The target is a winged helix-turn-helix transcriptional regulator from a Verrucomicrobiota bacterium, and the chain used here may be one domain of it. Proteins of this family typically bind DNA to control genes.

Target sequence: MNLLLNSDLTTRGLPKPTDPSSGCDLGCKEKLFGNLADRARLRILETLCEGAKTVEQVATATGLTLASVSVELERLVDCGCVRPKRTLHSLFYLLNTPRFLELEAVADEFLAASFKAPEMPRYD

The binder is a minibinder of 66 residues, built mostly from three helices.

Starting binder sequence: SSEEEIREERELFKEHLRIIRKRVKNEEERRKAIRATGKIFRRMPPLSDQEILEMIDEVVEEFLNQ

Predicted starting complex, target first:
């Protein structure tokens, strides 16, 4: 039996796995941007730029339901954009970094500098 | 002390769950909000997962006994 004929290029041509913590870095950025790609979460973040707020205060400021705010705040805490802070009588939420406004400003600059009027697909 | 912190956190969590029960009428939305709140309190010591689950059950039973 000729073992050389059993060597298939597909088994040897597999791409290298992405390995280091650099891959974890990209995954973290993907999670962050994915969580920011939501209108309700952006509205919540913008309202928190004004200062720490309870769930009820966020619901009032955004016009979202209490249930929606509760769910979206948990997602923002999970991804690291927001942190909870308790007091004796209340649970407040605040931005984990004040640099969220700078992130939005950079996004605005990117859109203004690079964006061309998009062509609409003929059959979308 | 640590015991006082646990007691205060328990009361804050229960109070928050009661607000959700009172203000959120849709049951599916209420379950989602309660679950999200439990995850928040799990991230803030000193409550354990077991204590969070017990308090959720407690508040649900209070609602059913109204």
């Amino acid at each position: 039996m000729n073992l050389l004929l059993n060597s298939d290029l597909t088994t040897r041509g597999l791409p290298k796995p992405t390995d280091p913590s650099s891959g974890c870095d990209l995954g973290c950025k993907e999670k962050l941007f994915g969580n920011l790609a939501d209108r309700a979460r952006l509205r919540i973040l913008e309202t928190l730029c004004e200062g720490a707020k309870t769930v009820e205060q966020v619901a009032t400021a955004t016009g979202l339901t209490l249930a929606s705010v509760s769910v979206e705040l948990e997602r923002l805490v999970d991804c690291g954009c927001v942190r909870p802070k308790r007091t004796l009588h209340s649970l407040f939420y605040l931005l984990n970094t004040p640099r969220f406004l700078e992130l939005e400003a950079v996004a605005d600059e990117f859109l203004a500098a690079s964006f061309k009027a998009p062509e609409m697909p003929r059959y979308d | 002390s640590s015991e006082e912190e646990i007691r205060e956190e328990r009361e804050l969590f229960k109070e928050h769950l009661r607000i959700i029960r009172k203000r959120v009428k849709n049951e599916e939305e209420r379950r989602k909000a309660i679950r999200a709140t439990g995850k928040i309190f799990r991230r803030m010591p000193p409550l354990s997962d077991q204590e969070i689950l017990e308090m959720i059950d407690e508040v649900v039973e209070e609602f059913l006994n109204q």

Everything that follows, structures and binding effects alike, is computed by models rather than measured at the bench.

The site combines two kinds of surface. Target helices offer apolar L66, A67 and V71 beside acidic E56 and E74. Next to them, strand residues P84, R86, L91 and Y93 and loop residues L88 and S90 form a second patch, apolar except for R86 and S90. In the starting design, binder helix 1 lies along R86, L88 and S90, with E9 salt-bridged to R86 and R23 to E56. Helix 2 sets A33, A36, K39, I40 and F41 against the target's helices and strands, and M44, in the loop after it, meets P84 and L91. Each round below changes the running best, which is at first this starting design.

The first round tests A36R + K39E, both in helix 2. Once these mutations are in the sequence, predicted affinity is much lower. In the running best, A36 nestles against the target's V71 and E74, and K39 also lies on E74. The model finds no reliable placement for the variant, so its new contacts are unknown. Glutamate at 39 would put a negative charge near E74, also negative, which may contribute. The running best is unchanged.

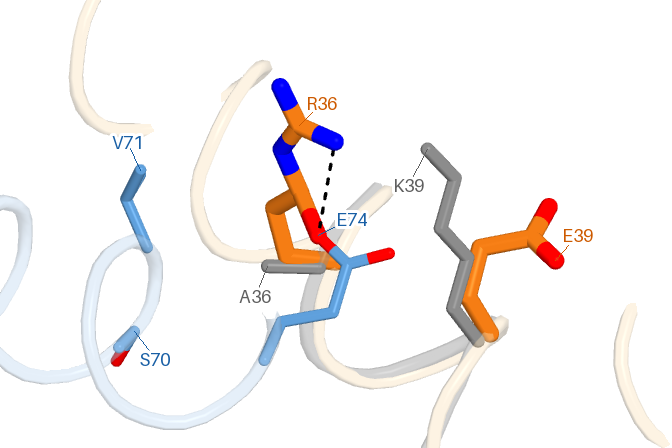
Close-up of A36R + K39E near target residues S70, V71 and E74, with old side chains gray, new ones orange and target residues blue. In every panel, a dashed line is a polar contact in that particular model; the text goes by what most predictions agree on, which may be fewer bonds.

Next comes E5R + K39P. Introducing this pair is predicted to lower binding to the target. E5, in helix 1, makes only a glancing contact with the target's R86, while K39 rests on E74. The variant's position is again uncertain. Proline fits poorly inside a helix, a likely problem at 39, but the two mutations can't be separated. Neither is kept.

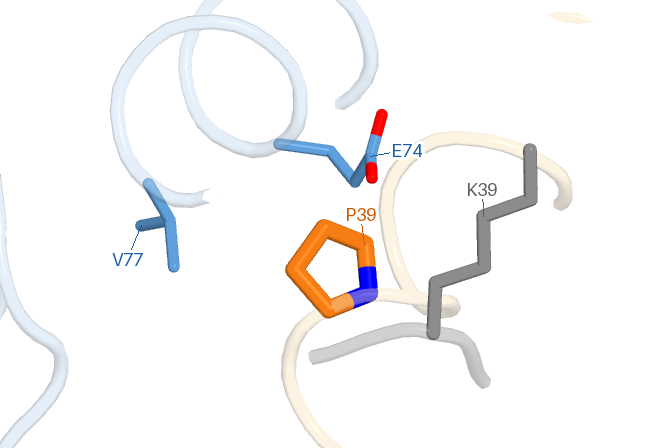
Close-up of K39P, laid onto the earlier design's pose, with target residues E74 and V77.

The third round is a single mutation, E15K, in helix 1. It is binding to the target that is assessed, and the variant is predicted to bind more strongly than the running best. E15 has no lasting contact with the target; K15 forms a hydrogen bond from its side chain to the backbone of H89. Lysine's polar, charged end probably suits this exposed loop backbone. With nothing else changed, the gain belongs to E15K, which is carried forward.

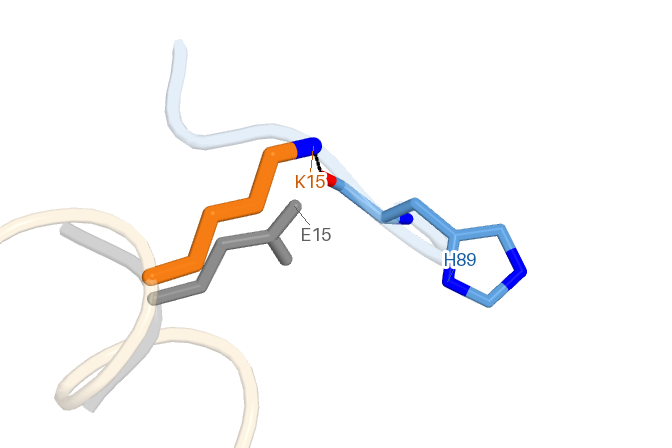
Close-up of E15K beside target residue H89.

The fourth round pairs E9D + H16D, both in helix 1. The pair is favorable for binding, by the model's estimate. D9 keeps the salt bridge to the target's R86 that E9 made, so the acid is shorter but its charge still has a partner. H16 lay against L91, whereas D16 only grazes L91 and V55. Elsewhere, K15 gains a hydrogen bond to S90, and M44 now packs against R86 and bonds to it through its own backbone; I40 loses its contact with V77. The new contacts around R86 and S90 may explain the gain, but the pair can't be split. Both mutations join the running best.

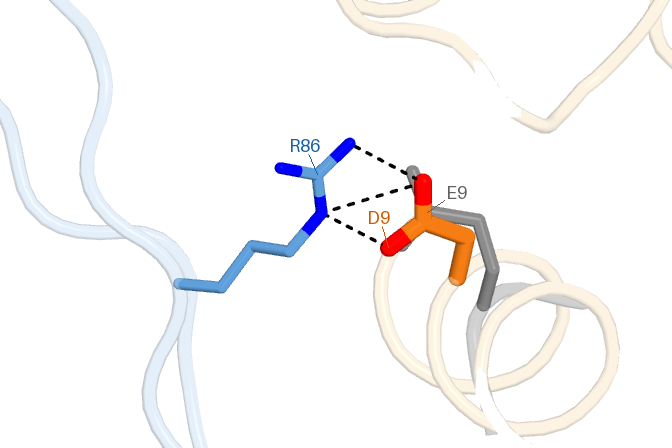
Close-up of E9D beside target residue R86.

L12I + I20E + K39Y follows, with two changes in helix 1 and one in helix 2. The variant has been scored against the running best, and its predicted binding was judged much worse. L12 packs against the target's R86, H89 and S90, I20 lightly touches L66 and S70, and K39 sits on E74. The variant gets no trustworthy pose. A charged glutamate near apolar L66 is one plausible cost, though any of the three could be responsible. All three are dropped.

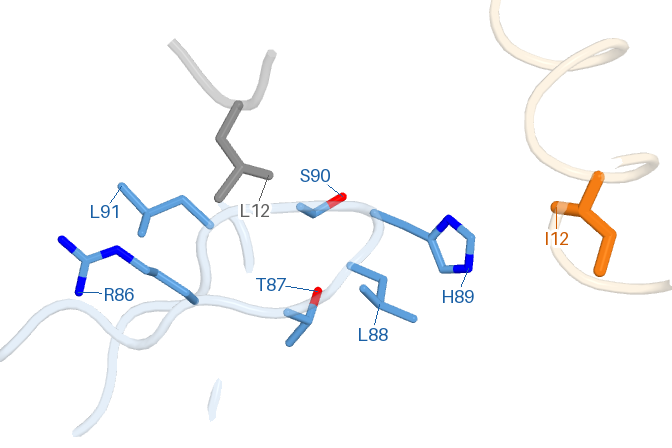
Close-up of L12I, laid onto the earlier design's pose, with target residues R86, T87, L88, H89, S90 and L91.

The sixth round puts E29W + I40V into helix 2. Once they are in the sequence, affinity is expected to be far lower. E29 only brushes the target's A67, but I40 is well buried against E74, P84 and Y93. The model can't place the variant with confidence. Valine is smaller than isoleucine and may fill that pocket less well, while tryptophan's effect remains unseparated. The running best stands.

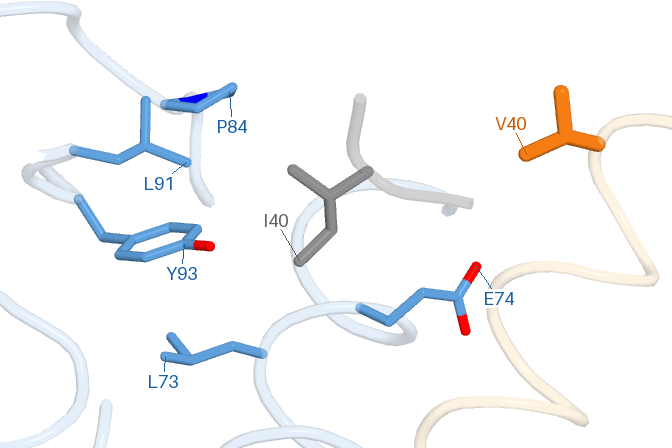
Close-up of I40V, laid onto the earlier design's pose, with target residues L73, E74, P84, L91 and Y93.

L12F + I19M comes next, both in helix 1. Introducing it is predicted to lower binding to the target. Here the pose is clear: F12 keeps L12's contacts with R86, H89 and S90 and adds L88, and M19 keeps I19's contacts with E56 and L66. The contacts therefore don't explain the loss. Neither mutation is kept.

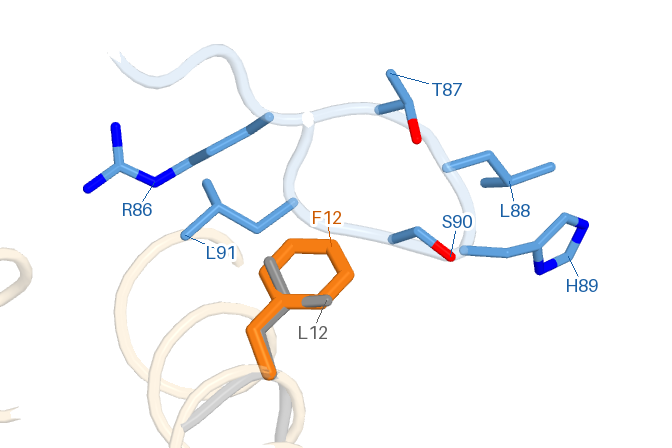
Close-up of L12F, with the old binder laid onto the new pose and target residues R86, T87, L88, H89, S90 and L91.

The eighth round combines E8L in helix 1, K32D in helix 2 and V60N in helix 3. It is binding to the target that is assessed, and this variant is predicted to bind more strongly than the running best. E8 just touches the target's L88; L8 packs against both L88 and R86. Residue 32 grazes V71 before and after, and residue 60 has no steady contact either way. Leucine's apolar side chain should suit L88 better than a charged one, which makes E8L the likeliest contributor, though not a proven one. All three are carried forward.

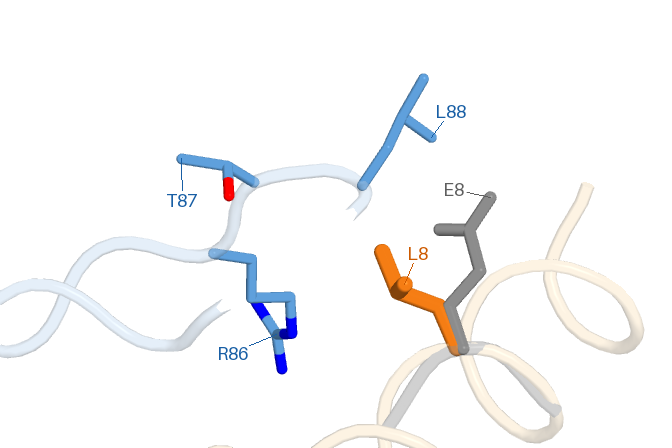
Close-up of E8L, with the old binder laid onto the new pose and target residues R86, T87 and L88.

Now L12D + D16W, both in helix 1. The pair is strongly unfavorable for binding, according to the model. L12 packs against the target's R86, H89 and S90, while D16 merely skims V55 and L91. No dependable pose emerges. Aspartate is smaller and charged, so it probably gives up the apolar packing of L12, but bulky W16 could matter as well. The running best is unchanged.

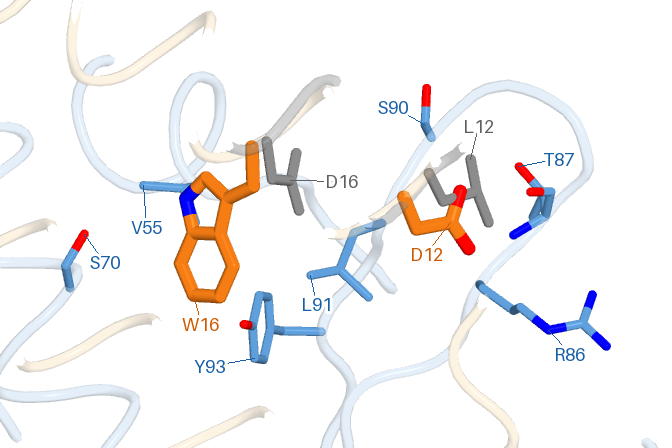
Close-up of L12D + D16W with target residues V55, S70, R86, T87, S90, L91 and Y93.

The tenth round is A36S + D49P, in helices 2 and 3. The variant has been scored against the running best, and its predicted binding was judged much worse. A36 lies on the target's V71 and E74; D49 shows no steady contact at this stage. The variant's placement is unreliable. Serine's polar hydroxyl beside V71 is one possible cost, with the proline's share unknown. Both mutations are discarded.

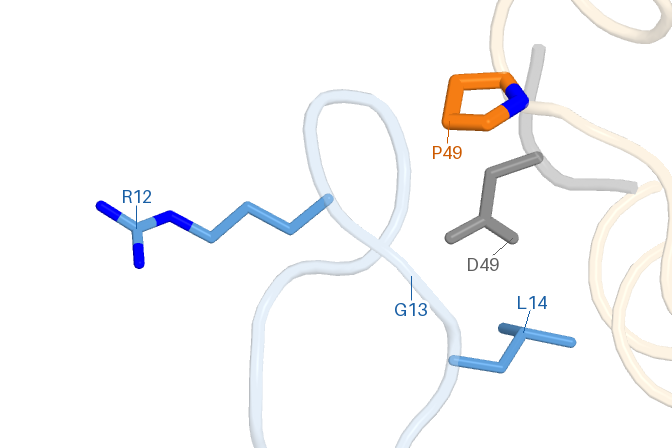
Close-up of D49P, laid onto the earlier design's pose, with target residues R12, G13 and L14.

R23T + E29W changes helix 1 and helix 2. Once the pair is in the sequence, affinity is predicted to be lower. R23 forms a salt bridge with the target's E56 and packs against L66. T23 still reaches L66, but it has no charge to offer E56, and the bridge is gone. W29 touches A67 as lightly as E29 did. The missing bridge is the likely reason, although W29 came along with it. Neither is kept.

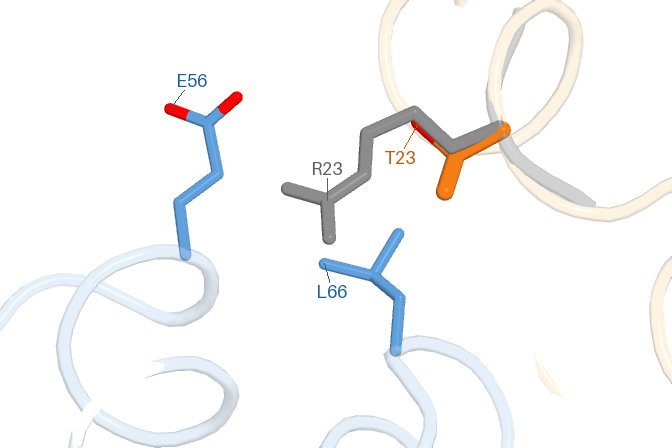
Close-up of R23T with target residues E56 and L66.

The twelfth round is E3P + R43G, near the start of helix 1 and the end of helix 2. Introducing the pair is predicted to raise binding to the target. Residue 3 has no steady contact before or after. R43 has a salt bridge to the target's D78, and G43 has nothing in its place. By contacts alone this looks like a loss, so the contacts don't explain the gain. Both mutations enter the running best.

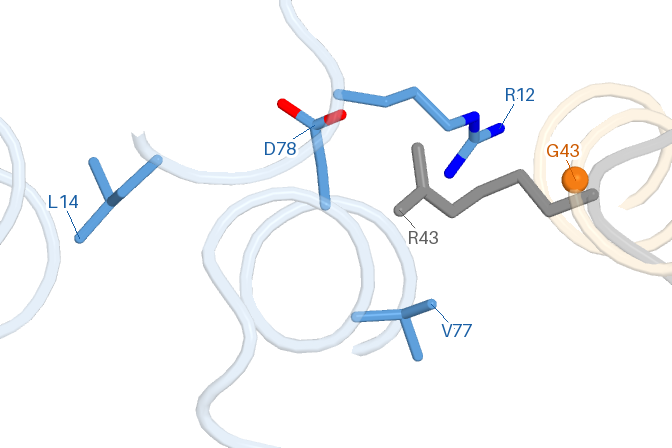
Close-up of R43G with target residues R12, L14, V77 and D78.

D16M + L53I follows, in helices 1 and 3. It is binding to the target that is assessed, and the variant is predicted to bind less strongly than the running best. M16 packs against the target's L91, which D16 only skimmed, and residue 53 moves from N2 to L5. I40 also regains V77. Against that, L8 and L12 lose their packing on R86, and K15 loses its hydrogen bond to S90. Those losses may outweigh the new apolar contacts. The running best stays.

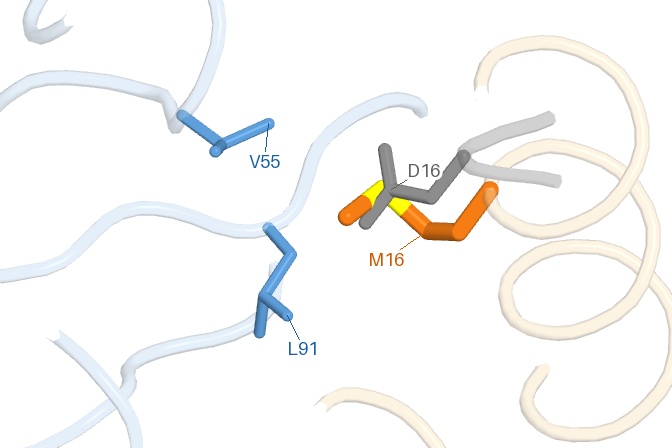
Close-up of D16M with target residues V55 and L91.

The next round is D9E + G43Y + P46S, in helix 1, helix 2 and the loop after it. The combination is unfavorable for binding, the model predicts. E9 keeps the salt bridge to the target's R86, and Y43 gains packing on V77 and D78 plus a hydrogen bond to D78. S46 only brushes R86, as P46 did. Meanwhile L8 stops packing on R86, and the backbones of M44 and P45 lose their hydrogen bonds to it. Loosening around R86 may cost more than Y43 brings. None of the three is kept.

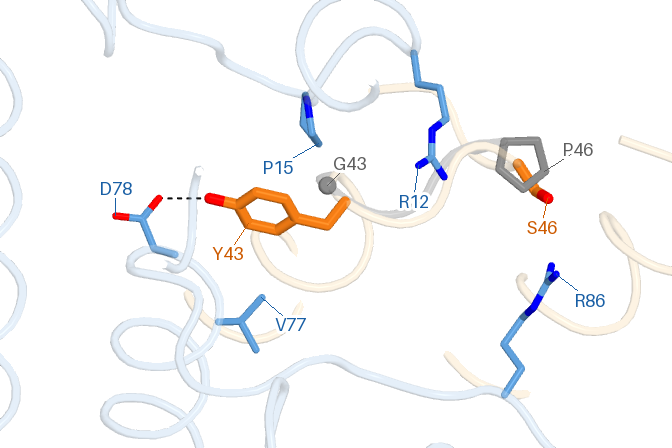
Close-up of G43Y + P46S with target residues R12, P15, V77, D78 and R86.

L8F + A36I comes next, in helices 1 and 2. The variant has been scored against the running best, and its predicted binding was judged much worse. L8 packs against the target's R86 and L88, and A36 against V71 and E74. The model offers no firm pose. Both newcomers are apolar but larger, so crowding is a reasonable suspicion, especially where a small alanine sat. The running best is unchanged.

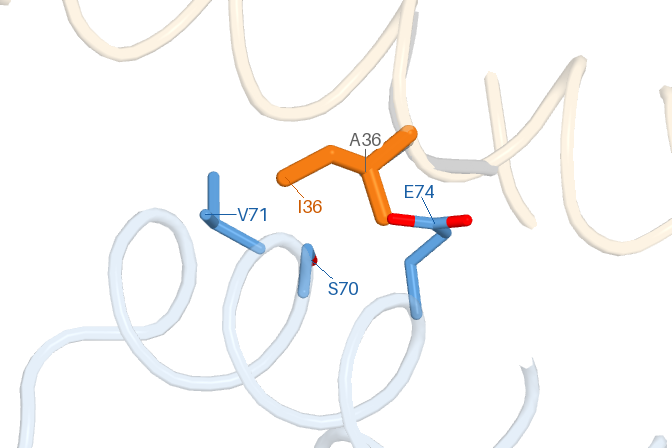
Close-up of A36I, laid onto the earlier design's pose, with target residues S70, V71 and E74.

The sixteenth round is K39R + M44W, in helix 2 and the following loop. Once both are in the sequence, affinity is predicted to be far lower. K39 touches the target's D8 and E74; R39 keeps only E74. W44 still packs against P84, R86 and L91, but the backbone hydrogen bonds from residues 44 and 45 to R86 disappear. The bulk of tryptophan may disturb the loop, though R39 can't be excluded. Neither is carried forward.

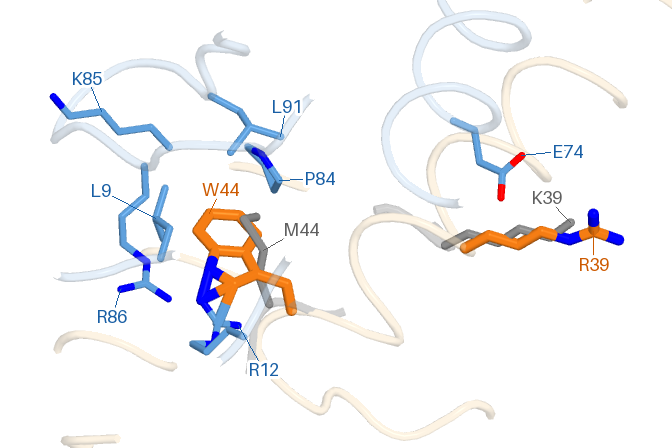
Close-up of K39R + M44W with target residues L9, R12, E74, P84, K85, R86 and L91.

I20P + R23V, both in helix 1, follows. Introducing the pair is predicted to lower binding to the target severely. I20 lightly touches the target's L66 and S70, and R23 holds its salt bridge to E56 while packing on L66. The variant has no reliable pose. Valine can't replace the arginine's charge, and proline within the helix may do further harm. Both are dropped.

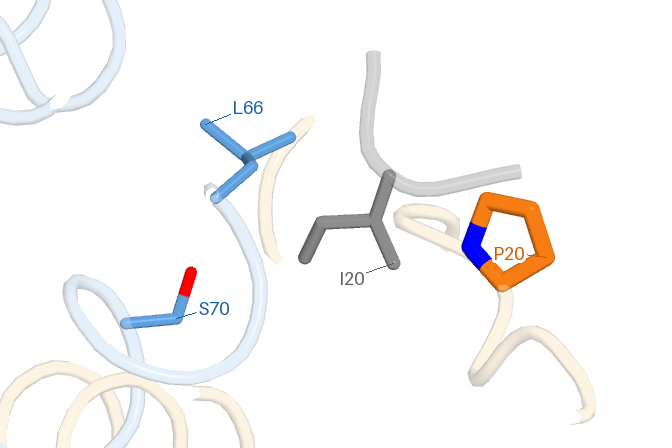
Close-up of I20P, laid onto the earlier design's pose, with target residues L66 and S70.

Then K15I + D49Y, in helices 1 and 3. It is binding to the target that is assessed, and the variant is predicted to bind far less strongly than the running best. K15 hydrogen-bonds to the backbone of H89 and to S90, and D49 now packs against L5. The new arrangement can't be placed confidently. Isoleucine's side chain can't make hydrogen bonds, a probable loss, but Y49 may share the blame. The running best stands.

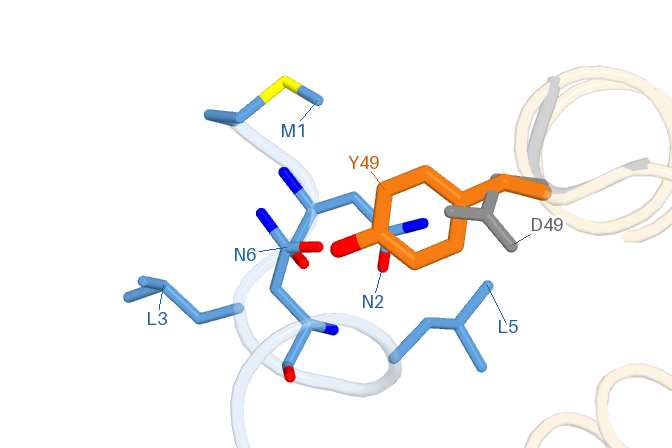
Close-up of D49Y, laid onto the earlier design's pose, with target residues M1, N2, L3, L5 and N6.

The nineteenth round is a single mutation, R35Y, in helix 2. It is neutral for binding, as far as the model can tell. R35 packs against the target's L4, and Y35 does the same. This contact apparently doesn't depend on a positive charge. With no clear gain, Y35 is not adopted.

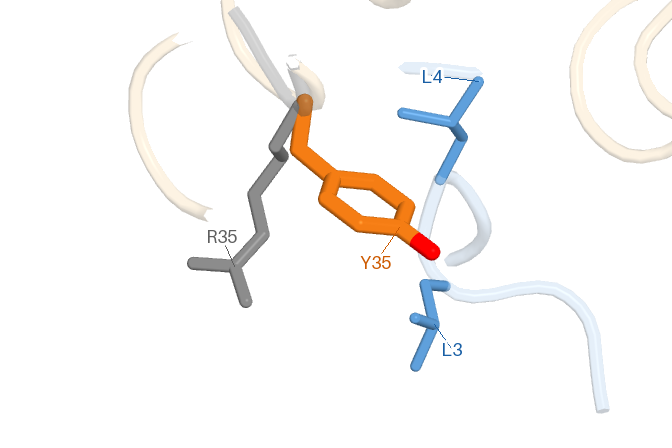
Close-up of R35Y with target residues L3 and L4.

That was the last round, so the overall best is the design from the twelfth. It carries E3P, E8L, E9D, E15K, H16D, K32D, R43G and V60N, and its predicted binding is far better than the starting design's.

Final binder sequence: SSPEEIRLDRELFKKDLRIIRKRVKNEEERRDAIRATGKIFRGMPPLSDQEILEMIDEVNEEFLNQ

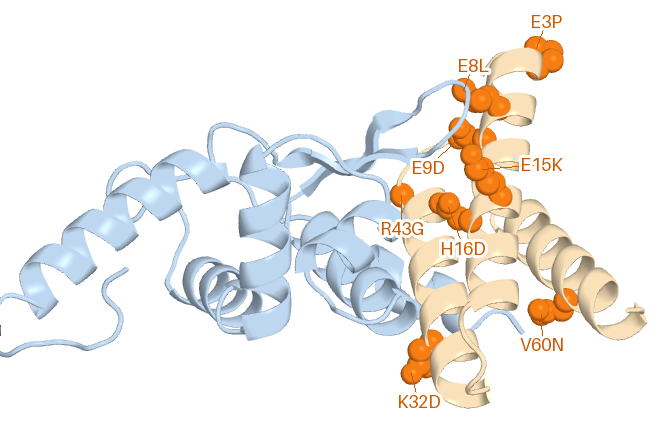
The whole final complex, with the target pale blue, the binder pale orange and the side chains that differ from the start shown as orange spheres.

What does this target want from a binder? The predictions favor a helix 1 that matches the patch around R86 closely. Position 15 has the clearest lesson: lysine, tested alone, improves on glutamate and bonds to H89. An acid at 9 pairs with R86; aspartate is in the best design, and glutamate makes the same bridge, so the choice between them is unsettled. Leucine looks suitable at 8 and 12, although its replacements were always tested alongside other changes. At 23, arginine can pair with E56, and both uncharged substitutes came in losing pairs.

In helix 2, the predictions favor keeping alanine at 36, isoleucine at 40 and lysine at 39, near E74 and D8. Every substitute there arrived in a losing combination, so these are cautious preferences. Position 35 is more forgiving, since arginine and tyrosine score alike. In the loop, M44 and P45 hold R86 through their backbones, and combinations that lose those bonds fare worse.

Things to avoid, on this evidence, are a negative charge facing E74, proline in the middle of a helix, and bulk where a small residue fits. New contacts are also no guarantee: Y43 and M16 both gained some in variants predicted to bind worse, while G43 gave up a salt bridge in one predicted to bind better. A mutation is best judged by what it does to the whole interface, not only by the contacts it adds.